# Fitting a minibinder to a rubrerythrin-domain surface

The surface this binder covers is built from helices, with nonpolar side chains and a tyrosine lying among charged residues. It belongs to a bacterial rubrerythrin diiron-binding domain-containing protein.

Target sequence: MSFGFNADEIFQIGVQIESNGQKFYETIAKNTFDPSAKKIFLDLAKWESKHIELFKKWQERLPDSAKRGDLFDPNQELNLYLKATADSHVFIRNKDIPELASKCKTPVEALDLAVTFEKDSVVFYTMMKKLVTEHLGKAEMDTLIDEEISHIFMLTQKKKELERK

Starting minibinder, 77 residues: SSSSSSSSSSSLFRKLLYPVVLDMAKEEFPDFEVSDEAADITDDEVKDLLVMLLSGDLSPAEKKKVYRQILARLKAN

Backbone model:
Amino acid sequence: MSFGFNADEIFQIGVQIESNGQKFYETIAKNTFDPSAKKIFLDLAKWESKHIELFKKWQERLPDSAKRGDLFDPNQELNLYLKATADSHVFIRNKDIPELASKCKTPVEALDLAVTFEKDSVVFYTMMKKLVTEHLGKAEMDTLIDEEISHIFMLTQKKKELERK
Amino acid sequence: SSSSSSSSSSSLFRKLLYPVVLDMAKEEFPDFEVSDEAADITDDEVKDLLVMLLSGDLSPAEKKKVYRQILARLKAN
Repeated sequence: MSFGFNADEIFQIGVQIESNGQKFYETIAKNTFDPSAKKIFLDLAKWESKHIELFKKWQERLPDSAKRGDLFDPNQELNLYLKATADSHVFIRNKDIPELASKCKTPVEALDLAVTFEKDSVVFYTMMKKLVTEHLGKAEMDTLIDEEISHIFMLTQKKKELERK
Repeated sequence: SSSSSSSSSSSLFRKLLYPVVLDMAKEEFPDFEVSDEAADITDDEVKDLLVMLLSGDLSPAEKKKVYRQILARLKAN
């Protein structure tokens, strides 16, 4: 890619997404009485913590040139990419995570919102992969995306189990 | 006036995702060609189709059809 994207700022968005997701899952788990649903949300919070650490390690490994965003945004293309990405993700557009969690009155509603979060994350990470692949291994990005897709499958199956009751 | 909307943010989202999905399609299918036909799907449906595409559950013919639907939506602004 001939454009100098600020990978550090993109990874910061990733950290924010995962941090908000962790806060969401922890809040939902506290309010969830069904033991199997509660365990799923707690496990998802642990996975988000793992992803936060991954993004932070990627930030620490970036060369200085990838951390100087102002030098690589002559037509504000990076700012446009970051804004579009942020506007597309439920946990970026919603700043009050406890309020968002409080709107989930049933485990099924919480699972639906969790699926929305995971889908938005797949979209964001697919865009991130294109923008920052020169700073990352392709296999590491594919693994992250595959993990988010497996979360969608697990959440969808749990929703189906709860709806059968 | 009350003419302001979120359509400009959605248009920017579509503009930025388009080259990413096109590159994916051409990497997987070197002979892939974009259709000029319009797609009657929403941005939320684009997200659903992208997840389905990446899950690996689609046949090659199904993948090509899904790529065309997504790209037609993303091109339309």

Binder helix 1 rests against the target's Tyr81, Ala84, Ser88, Val123, Thr126, Met127 and Lys130. Helix 2 covers the target's Val122, Val123, Ile149 and Ile152 and forms salt bridges with Lys119 and Asp120.

All structures and binding effects described here come from computation, and none is measured in a laboratory. Each variant carries mutations in the binder and is compared with the parent sequence, the best design up to that point.

## Helix 1 near the target's Ser88 and Tyr81

Phe13Arg is predicted to be damaging. In the parent sequence, Phe13 lies against the target's Ser88 and Val123; with arginine, the binder cannot be placed reliably. Burying a charge beside valine is probably costly, and phenylalanine stays.

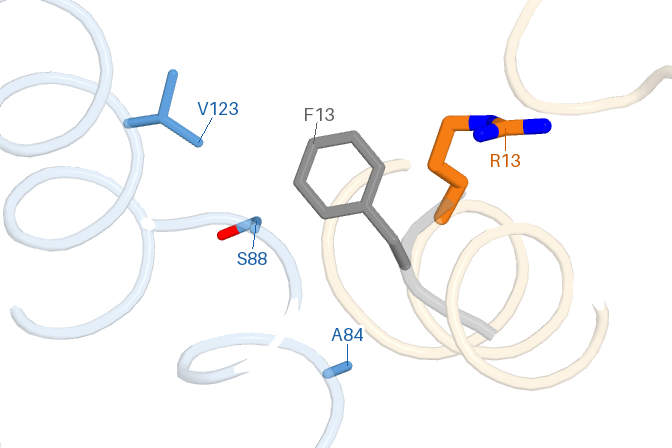
Phe13Arg overlaid on the parent's pose, with the old side chain in gray, the new one in orange, and target residues Ala84, Ser88 and Val123 in blue. These views use one predicted model apiece and draw its polar contacts as dashes; the description keeps to bonds found in a majority of the models.

Leu16Phe gives stronger predicted binding. Leucine contacts the target's Tyr81, while phenylalanine keeps that contact and also reaches Leu80. The broader ring plausibly buries more nonpolar surface. This variant becomes the parent sequence.

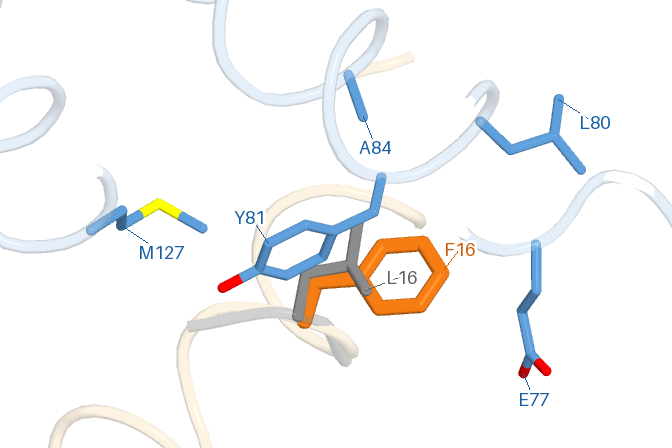
Leu16Phe with target residues Glu77, Leu80, Tyr81, Ala84 and Met127.

## Both helices along the target's Lys119 to Lys130

Asp48Ala+Leu50Ala ranks far lower. On helix 2, Asp48 pairs with the target's Lys119 and Leu50 covers its Val123. Alanine has neither the charge of one nor the bulk of the other, and no dependable bound arrangement emerges. Either loss could be responsible, and neither mutation is kept.

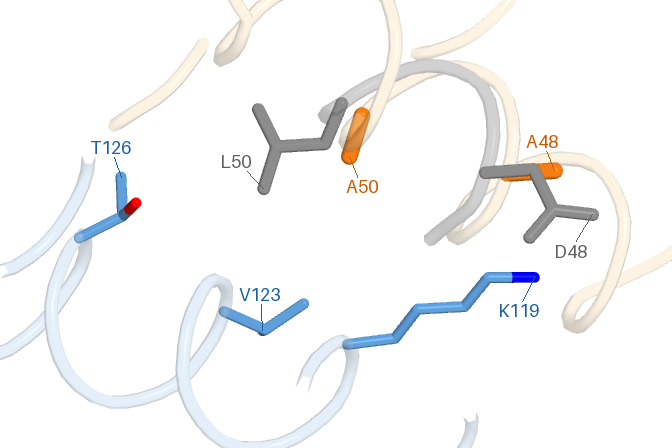
Asp48Ala+Leu50Ala overlaid on the parent's pose, beside target residues Lys119, Val123 and Thr126.

Leu17Tyr+Met24Glu is much less likely to bind, by the model, and is dropped. The original helix 1 residues touch the target's Met127 and Thr126, respectively, but the variant's placement is uncertain. Tyrosine may crowd the methionine, or glutamate may bring charge to a spot that suits a neutral side chain.

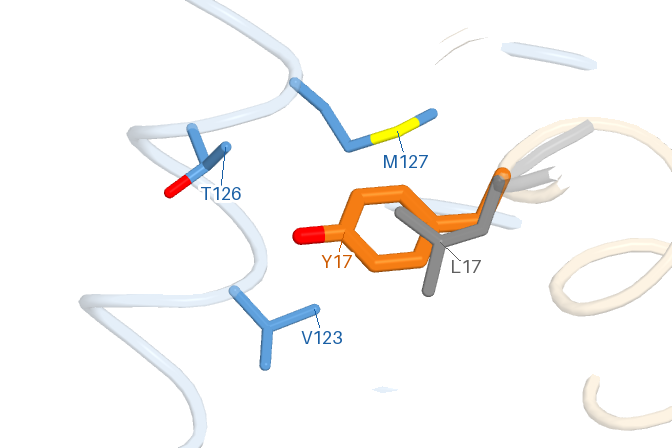
Leu17Tyr with target residues Val123, Thr126 and Met127.

With Leu17Lys+Leu54Tyr, predicted binding is much weaker, so both leucines remain. Lysine replaces a nonpolar partner of the target's Met127, while Leu54 on helix 2 only grazes the target around Val122, Ile145 and Ile149. A buried charge or an oversized ring could explain the result, but there is no trustworthy model of the new contacts.

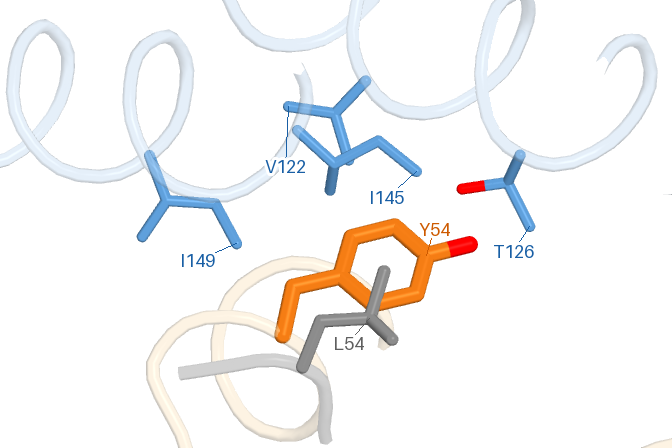
Leu54Tyr overlaid on the parent's pose, beside target residues Val122, Thr126, Ile145 and Ile149.

Glu27Ala+Asp48Ser is a far poorer predicted binder and is set aside. In the parent sequence, Glu27 on helix 1 forms a salt bridge with the target's Lys130, as Asp48 does with Lys119. Without these acids, the binder finds no well-defined position. Charge pairing may help align the helices, though the mutations cannot be judged separately.

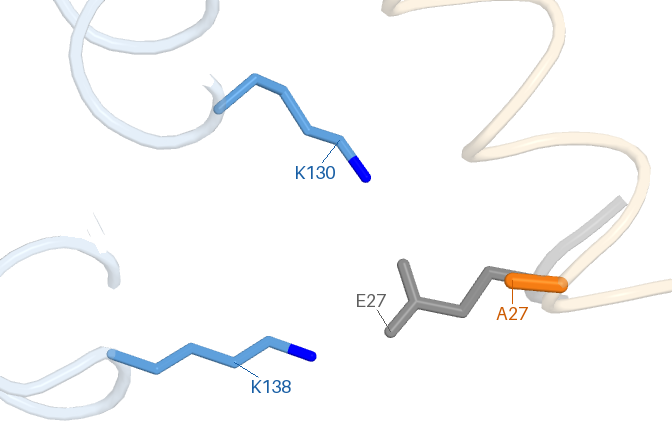
Glu27Ala overlaid on the parent's pose, beside target residues Lys130 and Lys138.

## The flanks, from the target's Glu77 to Phe153

Pro19Lys+Ser55Ala is predicted to be highly advantageous. Pro19 on helix 1 has no lasting contact with the target, whereas lysine forms a salt bridge with Glu77 and a hydrogen bond to Tyr81. On helix 2, Ser55 lies against the target's Phe153, while alanine just brushes Ile149. The binder's Phe13 also gains contact with the target's Ala84, and Phe16 with Met127 and Leu131.

Lysine and alanine both suit a helix better than the residues they replace, so a steadier backbone may contribute alongside the new contacts. Neither mutation can take the credit alone, and both enter the parent sequence.

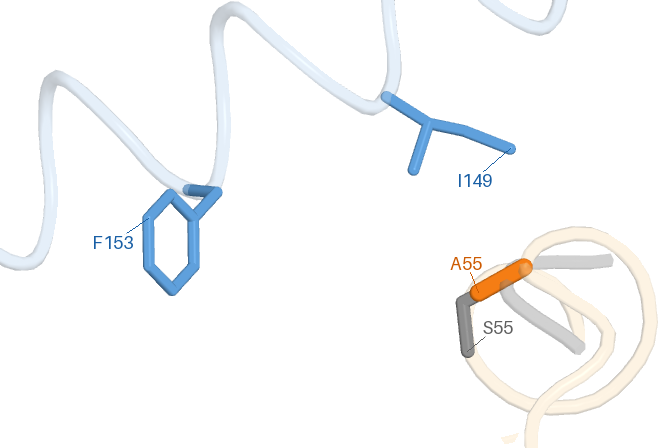
Ser55Ala with target residues Ile149 and Phe153.

Val20Ile+Asp48Glu ranks much lower and is not carried forward. Each side chain grows by one carbon and keeps its target partners: position 20 on helix 1 still touches Met127 and Lys130, and position 48 still pairs with Lys119. The contacts do not explain the drop.

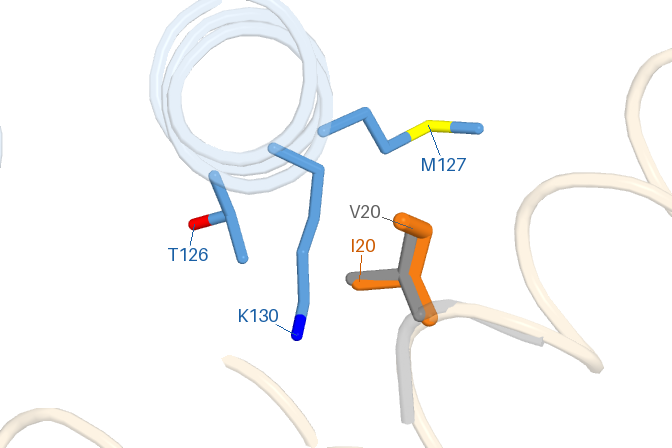
Val20Ile with target residues Thr126, Met127 and Lys130.

Val51Tyr greatly weakens predicted binding. This helix 2 valine fits against the target's Val122, Ile149 and Ile152. Tyrosine keeps the isoleucines but loses Val122, and the binder's Lys47 loses its contact with the target's Val123. The large ring may prevent the helix from sitting closely, and valine is retained.

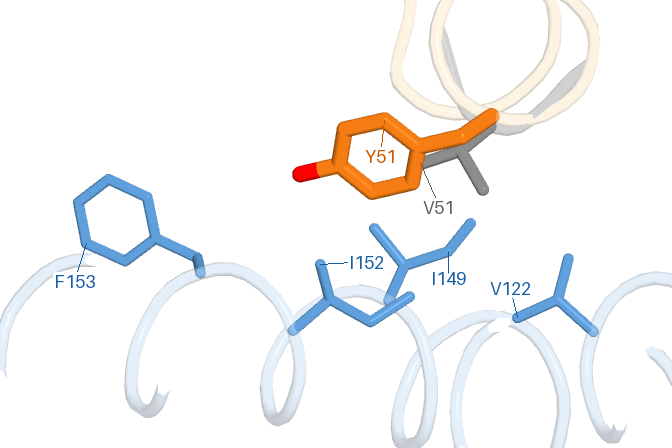
Val51Tyr with target residues Val122, Ile149, Ile152 and Phe153.

## Helix 1 beside the target's Ala84

Phe13Tyr is predicted to be tolerated, ranking about level with the parent sequence, which stays unchanged. Phe13 now contacts the target's Ala84, Thr85, Ser88, Val123 and Met127, and tyrosine preserves all but Thr85. The shared aromatic ring appears to do the work, with no evident benefit from the hydroxyl.

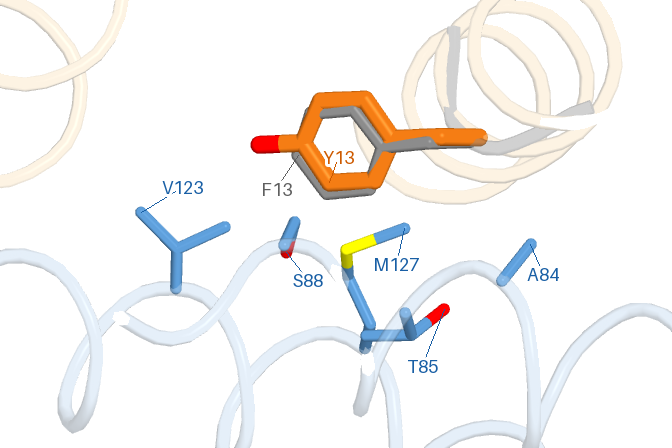
Phe13Tyr with target residues Ala84, Thr85, Ser88, Val123 and Met127.

Leu12Ser+Ala38Pro makes a much poorer predicted binder and is discarded. Position 12 touches the target's Tyr81 before and after, and position 38, in a binder loop, makes no persistent contact in either form. The partners therefore leave the result unexplained. Serine may bury less of the tyrosine ring, or proline may strain the loop.

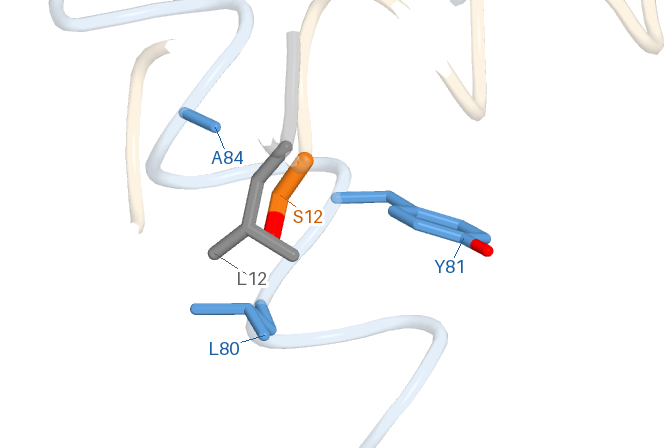
Leu12Ser with target residues Leu80, Tyr81 and Ala84.

## Opposite the target's lysines

Asp23Tyr+Glu27Trp is predicted to be severely damaging, so both helix 1 acids stay. Each forms a salt bridge with the target's Lys130. Tyr23 merely leans on that lysine, Trp27 finds no stable partner, and the binder's Val51 loses contact with the target's Val122. Lost charge, added bulk or both could be the cause.

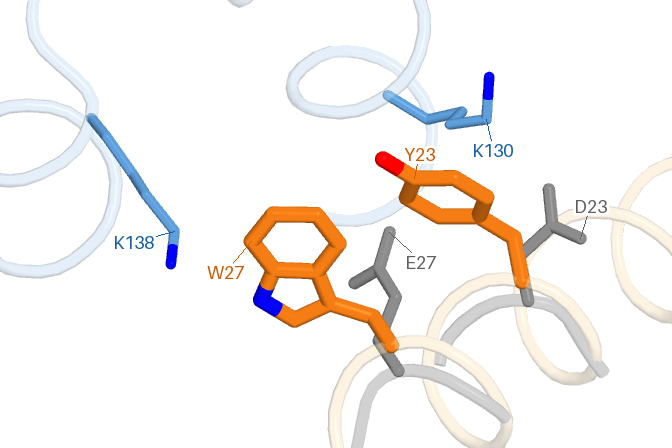
Asp23Tyr+Glu27Trp with target residues Lys130 and Lys138.

Asp23Asn leaves predicted binding about the same, and the parent sequence stands. The salt bridge to the target's Lys130 fades to a glancing contact. Elsewhere, binder Phe16 trades the target's Met127 and Leu131 for Leu80 and Ala84, binder Val20 gains Tyr81, and binder Lys19 loses its bridge to Glu77. The charge at position 23 thus seems dispensable, perhaps because Glu27 remains to pair with the lysine.

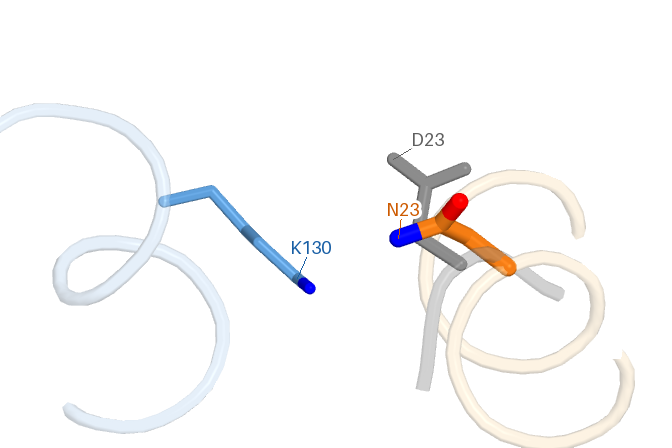
Asp23Asn with target residue Lys130.

By the model, Asp48Tyr is far less likely to bind. The salt bridge to the target's Lys119 disappears, and tyrosine establishes no regular contact in its place. Because this mutation comes alone, it shows that position 48 matters, plausibly through charge pairing. Aspartate is kept.

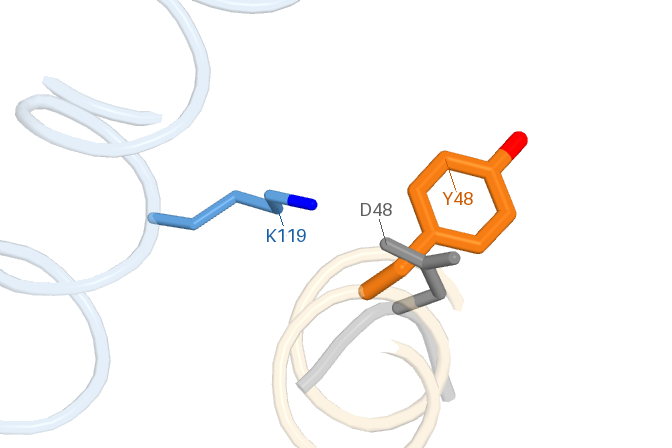
Asp48Tyr with target residue Lys119.

## Between the target's Thr85 and Met127

Phe13Asn ranks far lower and is not adopted. Asparagine touches the target's Thr85 and hydrogen-bonds to it, but gives up Ala84, Ser88, Val123 and Met127. The binder's Val51 also parts from the target's Val122. A new hydrogen bond apparently cannot replace the surface buried by a ring.

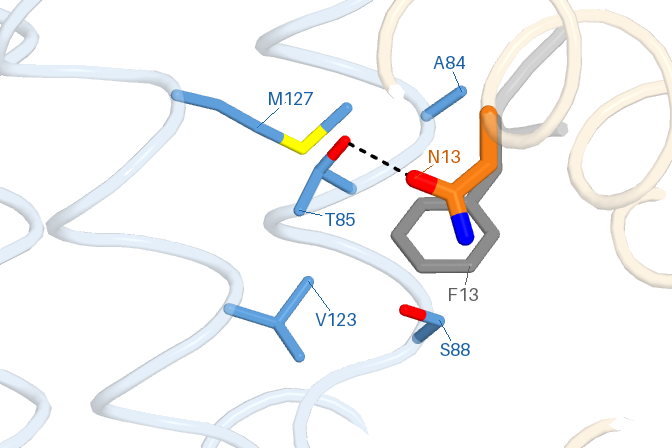
Phe13Asn with target residues Ala84, Thr85, Ser88, Val123 and Met127.

## The whole interface

The best design overall carries Leu16Phe+Pro19Lys+Ser55Ala. It is a far better predicted binder than the starting design, and its interface is modelled with confidence.

Final sequence: SSSSSSSSSSSLFRKFLYKVVLDMAKEEFPDFEVSDEAADITDDEVKDLLVMLLAGDLSPAEKKKVYRQILARLKAN

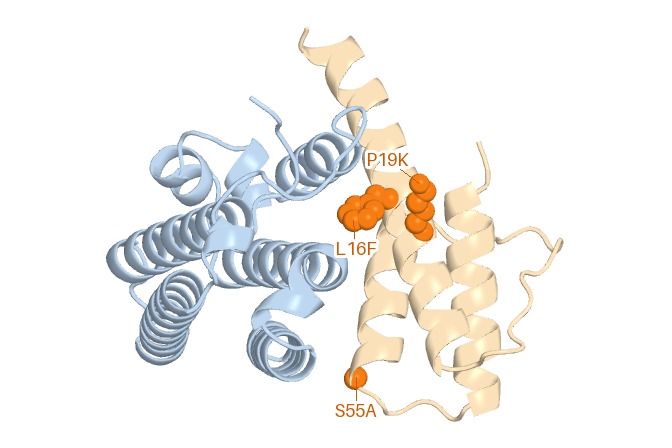
The final complex, with the target in pale blue, the binder in pale orange, and the side chains from Leu16Phe+Pro19Lys+Ser55Ala as orange spheres.

The predictions favor an aromatic core on binder helix 1. Position 13 takes phenylalanine or tyrosine, spanning the target's Ala84, Ser88, Val123 and Met127, and position 16 prefers phenylalanine to leucine against Tyr81. On helix 2, compact Val51 suits the target's Val122, Ile149 and Ile152, while Asp48 supplies a short acid for Lys119.

Evidence from paired mutations is less specific. In the binder, it supports Lys19 together with Ala55, leucines at 12, 17 and 50, and keeping an acid opposite the target's Lys130. Position 23 accepts neutral asparagine while Glu27 is present.

The predictions argue against arginine or asparagine at binder position 13, tyrosine at 48 or 51, and exchanging both acids that face the target's Lys130 for aromatics. They favor a binder with rings at 13 and 16, aliphatic side chains around them, and acids facing the target's lysines.